# Side-chain replacements in a minibinder against a bacterial dehydrogenase-family protein

The target was a bacterial UDP-glucose/GDP-mannose dehydrogenase C-terminal domain-containing protein.

Target sequence: MKFNLCEGSCSLVYGCRIPWFVAEQTMKRLSELARPVNDLKVAVLGLTFKENVPDLRNSRVPDIIHELREYGVQVLVHDPIAQPEEAVEEYGIHLSKWGDLKDIDGIIVAVAHRGYAEMGLQKLLKPLRSQRDGVVIDVKCLLDQAKLPKTLKYWRL

Starting binder sequence: DSEASRFRYRGLDRVWQRILRDVRHARSHHDPERLFDALRKLRLTLQIMQKQMPPDDPLLQRAIRQYREVV

All structures and effects on binding described here were predicted by computation, not measured.

## Trial 1: I48T

Binder I48, on helix 2, lay against target M27, S31 and Y71. Its replacement with threonine was predicted to be neutral, and the starting design remained the incumbent. T48 touched target S31 and V37, while binder R8 gained a hydrogen bond to the backbone of target A34. Threonine may have kept enough of isoleucine's branched shape to serve in this pose.

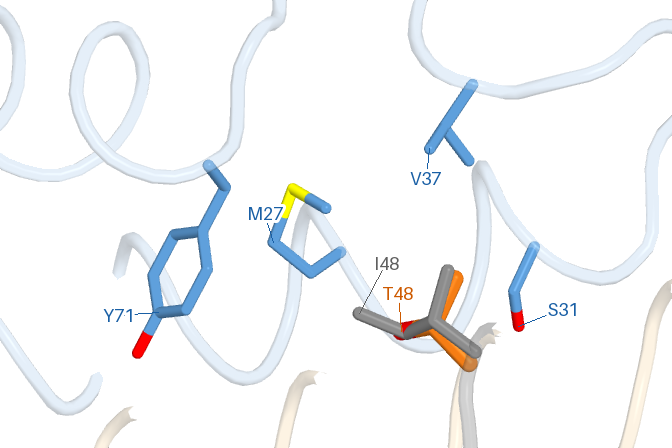
I48T with target M27, S31, V37 and Y71, showing the old side chain in gray, the new one in orange and target residues in blue. These views use one predicted model apiece and draw its polar contacts as dashes; the text goes by what most predictions agree on, which may be fewer bonds.

## Trial 2: V15M

On helix 1, binder V15 rested on target E70 and Y71. With methionine there, the design ranked about level with the incumbent, which stayed. M15 kept the same partners, suggesting that its extra length was accommodated but added little.

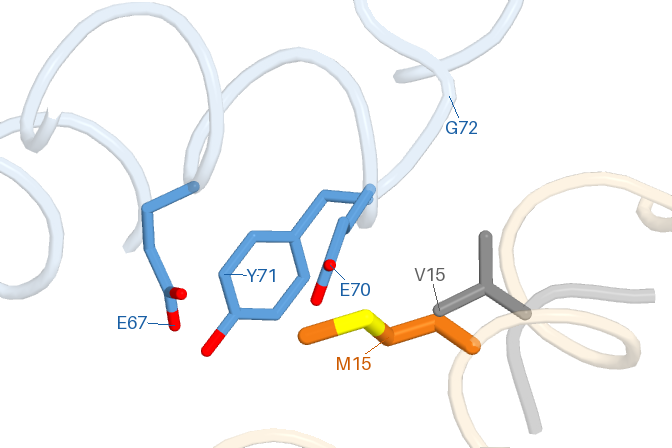
V15M beside target E67, E70, Y71 and G72.

## Trial 3: L12E

Glutamate replaced binder L12, a helix 1 residue in contact with target V37. The calculation was essentially indifferent, and leucine was retained. The pose shifted, leaving E12 only grazing target N38. New contacts, including a hydrogen bond from binder K51 to target S31, may have offset the lost packing.

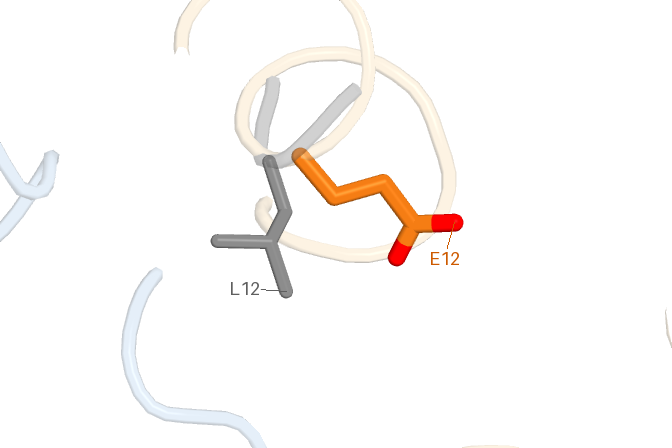
L12E, with the old binder laid onto the new pose and no target residue near enough to draw.

## Trial 4: I48W

Binder I48, set among target M27, S31 and Y71, was changed to tryptophan. The calculation strongly disfavored this replacement, and it was dropped. No reliable binding arrangement emerged. The indole was probably too bulky for a site that had accepted isoleucine and threonine.

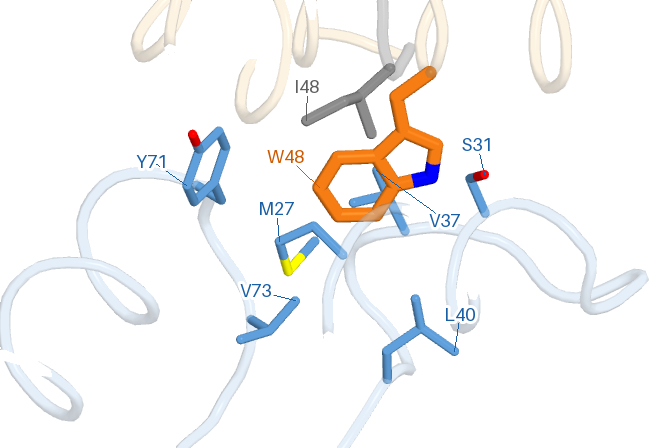
I48W among target M27, S31, V37, L40, Y71 and V73.

## Trial 5: Q52L

Binder Q52, on helix 2, hydrogen-bonded to the backbone of target S31, R35 and V37 and leaned on P36 and V37. With leucine in its place, the modelled interface improved greatly, and this design became the incumbent.

L52 packed against target S31 and V37 in a shifted pose. Binder D37 gained a salt bridge to target R17, and binder I48 lost contact with target S31. Hydrogen bonds at an interface must repay the cost of stripping water from polar groups, so a nonpolar side chain may have suited this patch better, although the new pose could also have contributed.

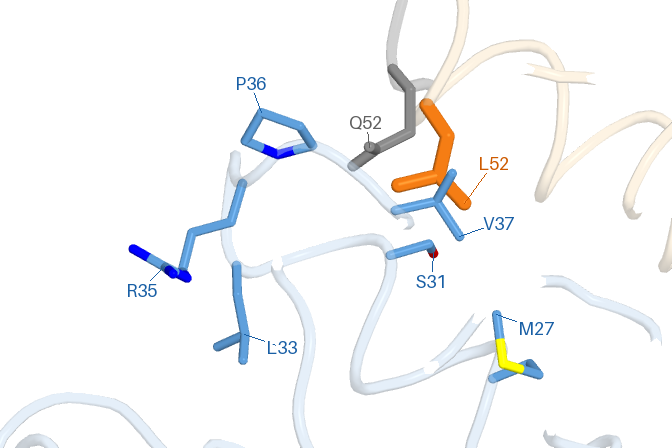
Q52L with target M27, S31, L33, R35, P36 and V37.

## Trial 6: R14M

In the incumbent, now carrying Q52L, binder R14 on helix 1 only brushed target E70. Methionine here was predicted to be highly deleterious and was not kept. The variant could not be placed with confidence. So slight a contact hardly explained this, though the positive charge may have mattered near an acidic surface.

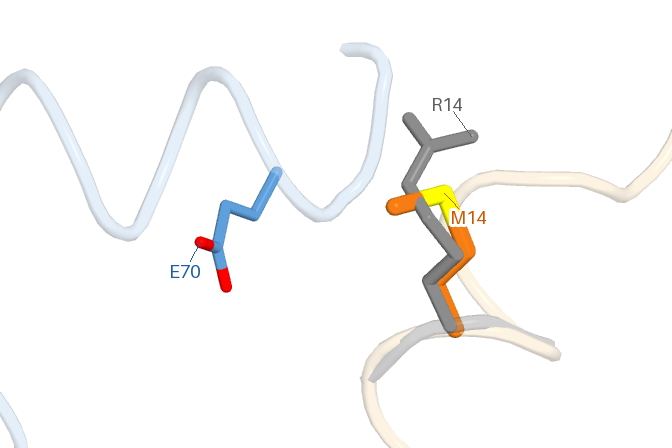
R14M near target E70.

## Trial 7: I48N

Binder I48, which now lay on target M27 and K28, was replaced with asparagine. The design ranked far lower and was set aside. It had no dependable pose, perhaps because a polar amide covered the target methionine poorly. Threonine, tolerated earlier, was more like isoleucine in shape, but it had also been tried before Q52L.

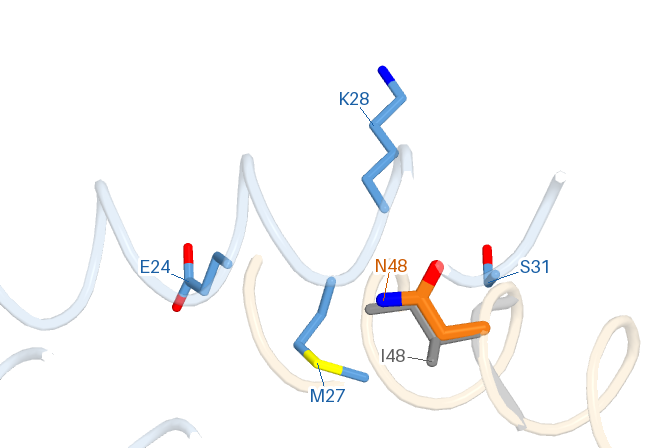
I48N laid onto the earlier design's pose, with target E24, M27, K28 and S31.

## Trial 8: M49F

Binder M49, on helix 2, had no persistent contact with the target. When it became phenylalanine, the modelled interface deteriorated sharply, so methionine stayed. F49 made no steady contact either, but the pose moved, and binder R8, I48 and K51 lost their contacts with target N38, K28 and S31, respectively. The rigid ring may have acted indirectly by disturbing the binder's own packing.

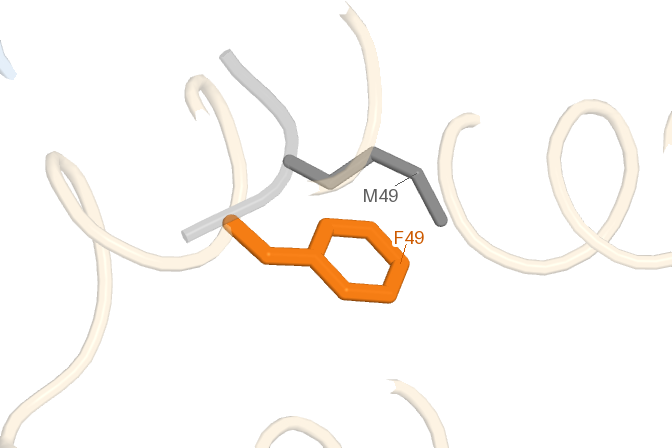
M49F, with no target residue close enough to draw.

## Trial 9: R8A

Alanine replaced binder R8, a helix 1 residue that shared a backbone hydrogen bond with target N38. This was predicted to be very harmful, and the incumbent stood. The complex was left uncertain. A backbone bond alone did not clearly explain the loss, but arginine's reach or charge may have helped position the helix.

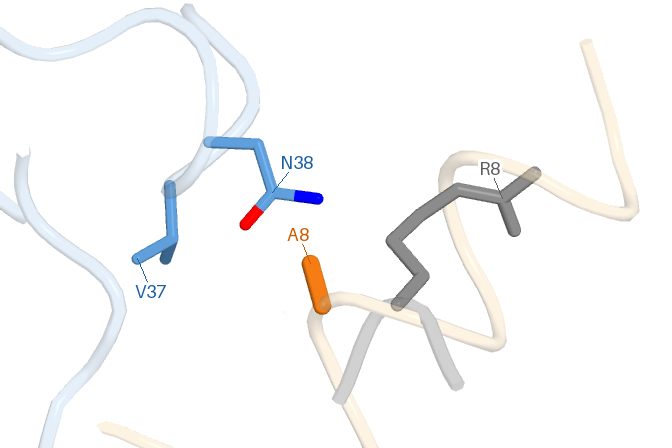
R8A beside target V37 and N38.

## Trial 10: R18K

Binder R18, on helix 1, formed a salt bridge with target E67. Lysine in this position was heavily disfavored by the calculation and was discarded. No trustworthy pose was found. Since the charge was unchanged, the site seemed to depend on arginine's greater length or its broad guanidinium group.

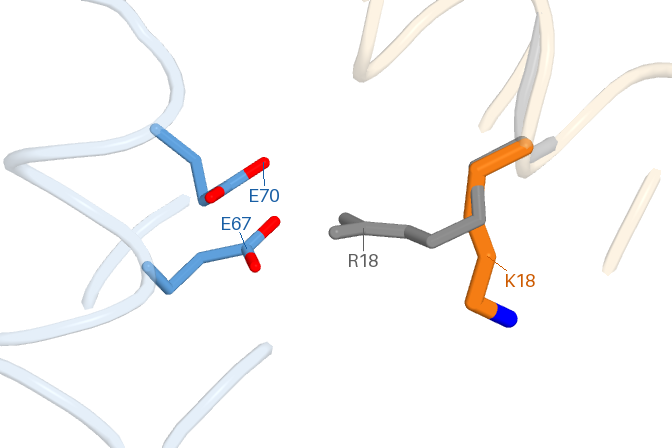
R18K laid onto the earlier design's pose, with target E67 and E70.

## Trial 11: L12F

Binder L12, now resting on target Y71, was changed to phenylalanine. The variant ranked much lower than the incumbent and was not adopted. F12 reached target M27, V37 and Y71, but the pose shifted, parting binder L44 from target K28 and binder K51 from target S31. The ring apparently gained local contacts at the expense of helix 2.

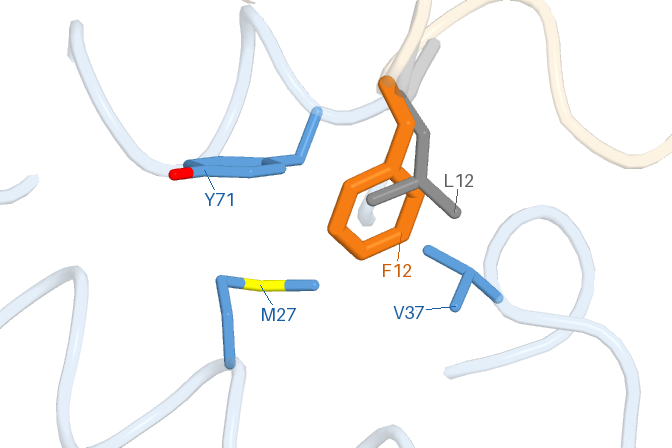
L12F with target M27, V37 and Y71, the old binder laid onto the new pose.

## Trial 12: K51R

On helix 2, binder K51 lay along target S31 and E32 and formed a salt bridge with E32. Arginine was predicted to be harmless but offered no clear gain, so lysine remained. R51 kept the salt bridge and added a hydrogen bond to target S31. Either positive side chain seemed adequate here.

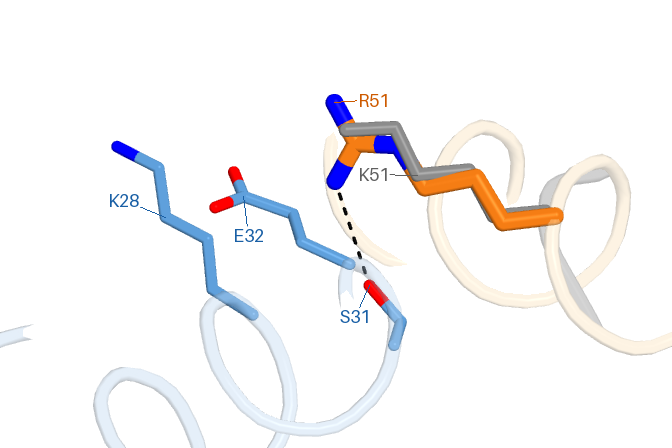
K51R with target K28, S31 and E32.

## Trial 13: G11I

Binder G11, on helix 1, made only glancing contact with target E70 and Y71. Isoleucine was predicted to be severely deleterious and was rejected. The model settled on no convincing pose. Glycine probably allowed a close approach that a branched side chain obstructed.

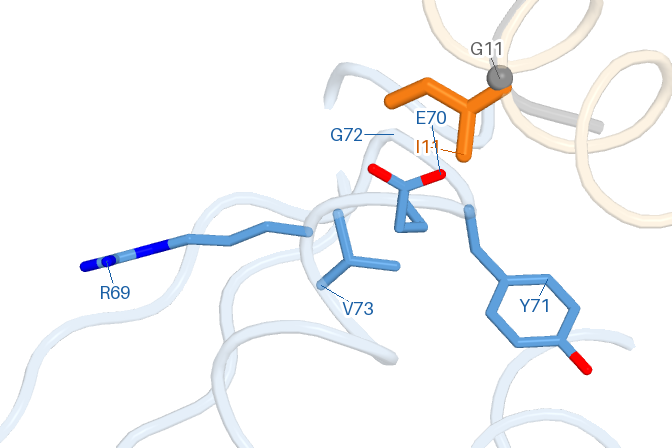
G11I laid onto the earlier design's pose, with target R69, E70, Y71, G72 and V73.

## Trial 14: R18Y

Tyrosine replaced binder R18, the salt-bridge partner of target E67. The design ranked far lower, leaving the incumbent in place. Its position on the target was unresolved. Tyrosine could offer a hydrogen bond, but presumably could not stand in for the charged guanidinium.

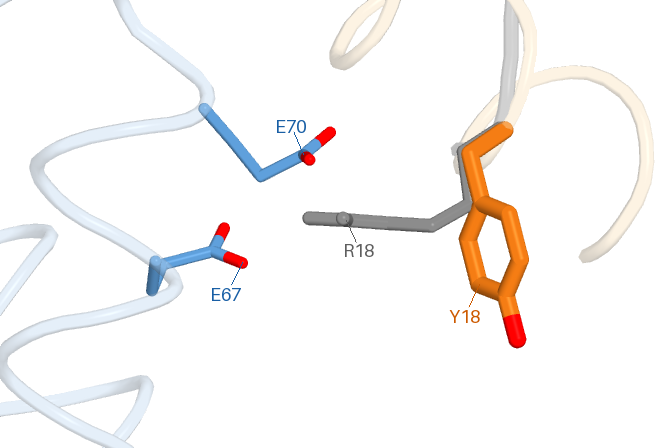
R18Y laid onto the earlier design's pose, with target E67 and E70.

## Trial 15: L44A

Binder L44, on helix 2, lay against target E24 and K28. Shortening it to alanine was predicted to be beneficial, and the design carrying both Q52L and L44A became the incumbent.

A44 touched only target E24, while binder K41 gained packing against target W20. Leucine may have been a poor match for its charged neighbors, or its removal may have let the helix settle more comfortably.

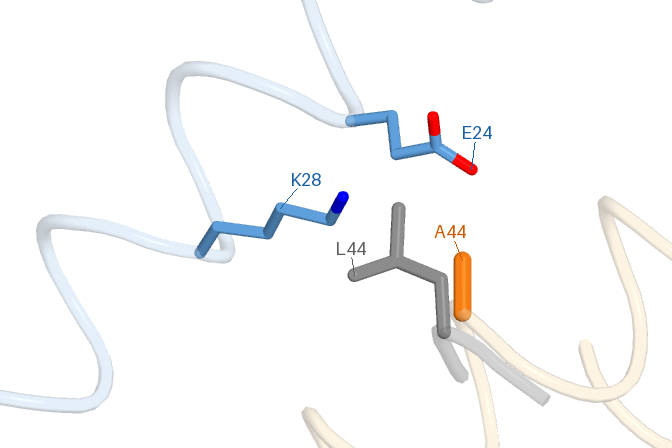
L44A beside target E24 and K28.

## Trial 16: L12H

In the new incumbent, binder L12 still contacted target Y71. The calculation strongly disfavored histidine, and leucine was kept. No well-defined pose resulted. Together with L12F, this suggested that rings fitted the site poorly. Polarity was a less certain cause, since glutamate had been tolerated, although in the starting design and with a change of pose.

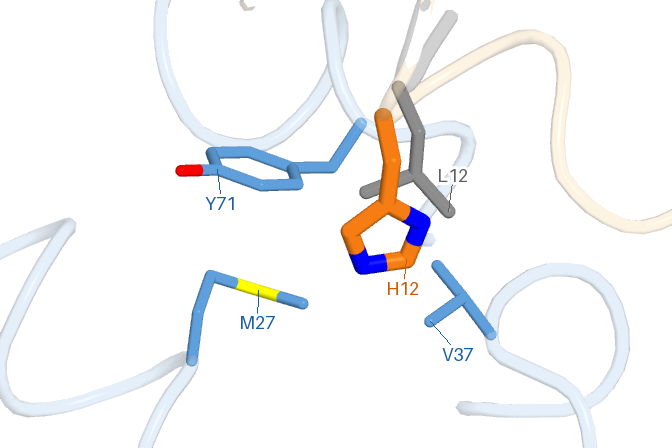
L12H with target M27, V37 and Y71.

## Trial 17: R18L

Binder R18, still paired with target E67, was changed to leucine. The replacement was predicted to be highly harmful and was not carried forward. The binder could not be placed reliably. Leucine could form no salt bridge, and the similar results with lysine and tyrosine pointed to a need for both arginine's charge and its shape.

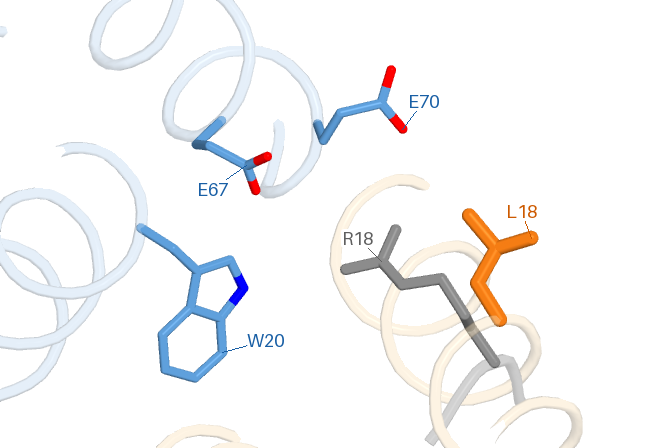
R18L with target W20, E67 and E70.

## The final design

The best design carried L44A and Q52L. It ranked far higher than the start, and its interface was predicted with confidence.

Final binder sequence: DSEASRFRYRGLDRVWQRILRDVRHARSHHDPERLFDALRKLRATLQIMQKLMPPDDPLLQRAIRQYREVV

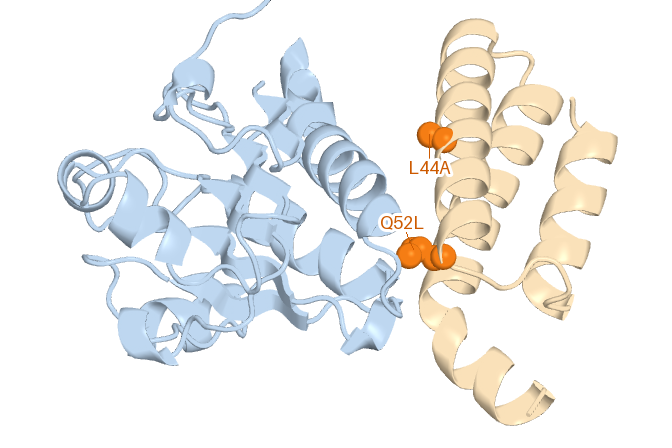
The whole final complex, with the target in pale blue, the binder in pale orange and the side chains changed by L44A and Q52L as orange spheres.

## What the predictions favored

On binder helix 2, the predictions favored leucine at 52 against target S31 and V37, and alanine over leucine at 44 beside target E24. Position 48, on target M27 and K28, suited a medium-sized branched side chain such as isoleucine. Position 51 accepted lysine or arginine opposite target E32.

On binder helix 1, they favored arginine specifically at 18, paired with target E67, along with arginines at 8 and 14 near target N38 and E70. The surface around target E70 and Y71 suited binder G11, L12 and V15, with methionine tolerated at 15 in the starting design. Binder I19 and K41 also touched target W20, and binder R40 formed a salt bridge with target E24, but these positions were never varied.

The replacements to avoid were rings at binder positions 12, 48 and 49, asparagine at 48, a bulky residue at 11, and loss of the arginines at 8, 14 and 18. Overall, the predictions favored compact nonpolar side chains at the close contacts, flanked by positive groups facing the target's glutamates.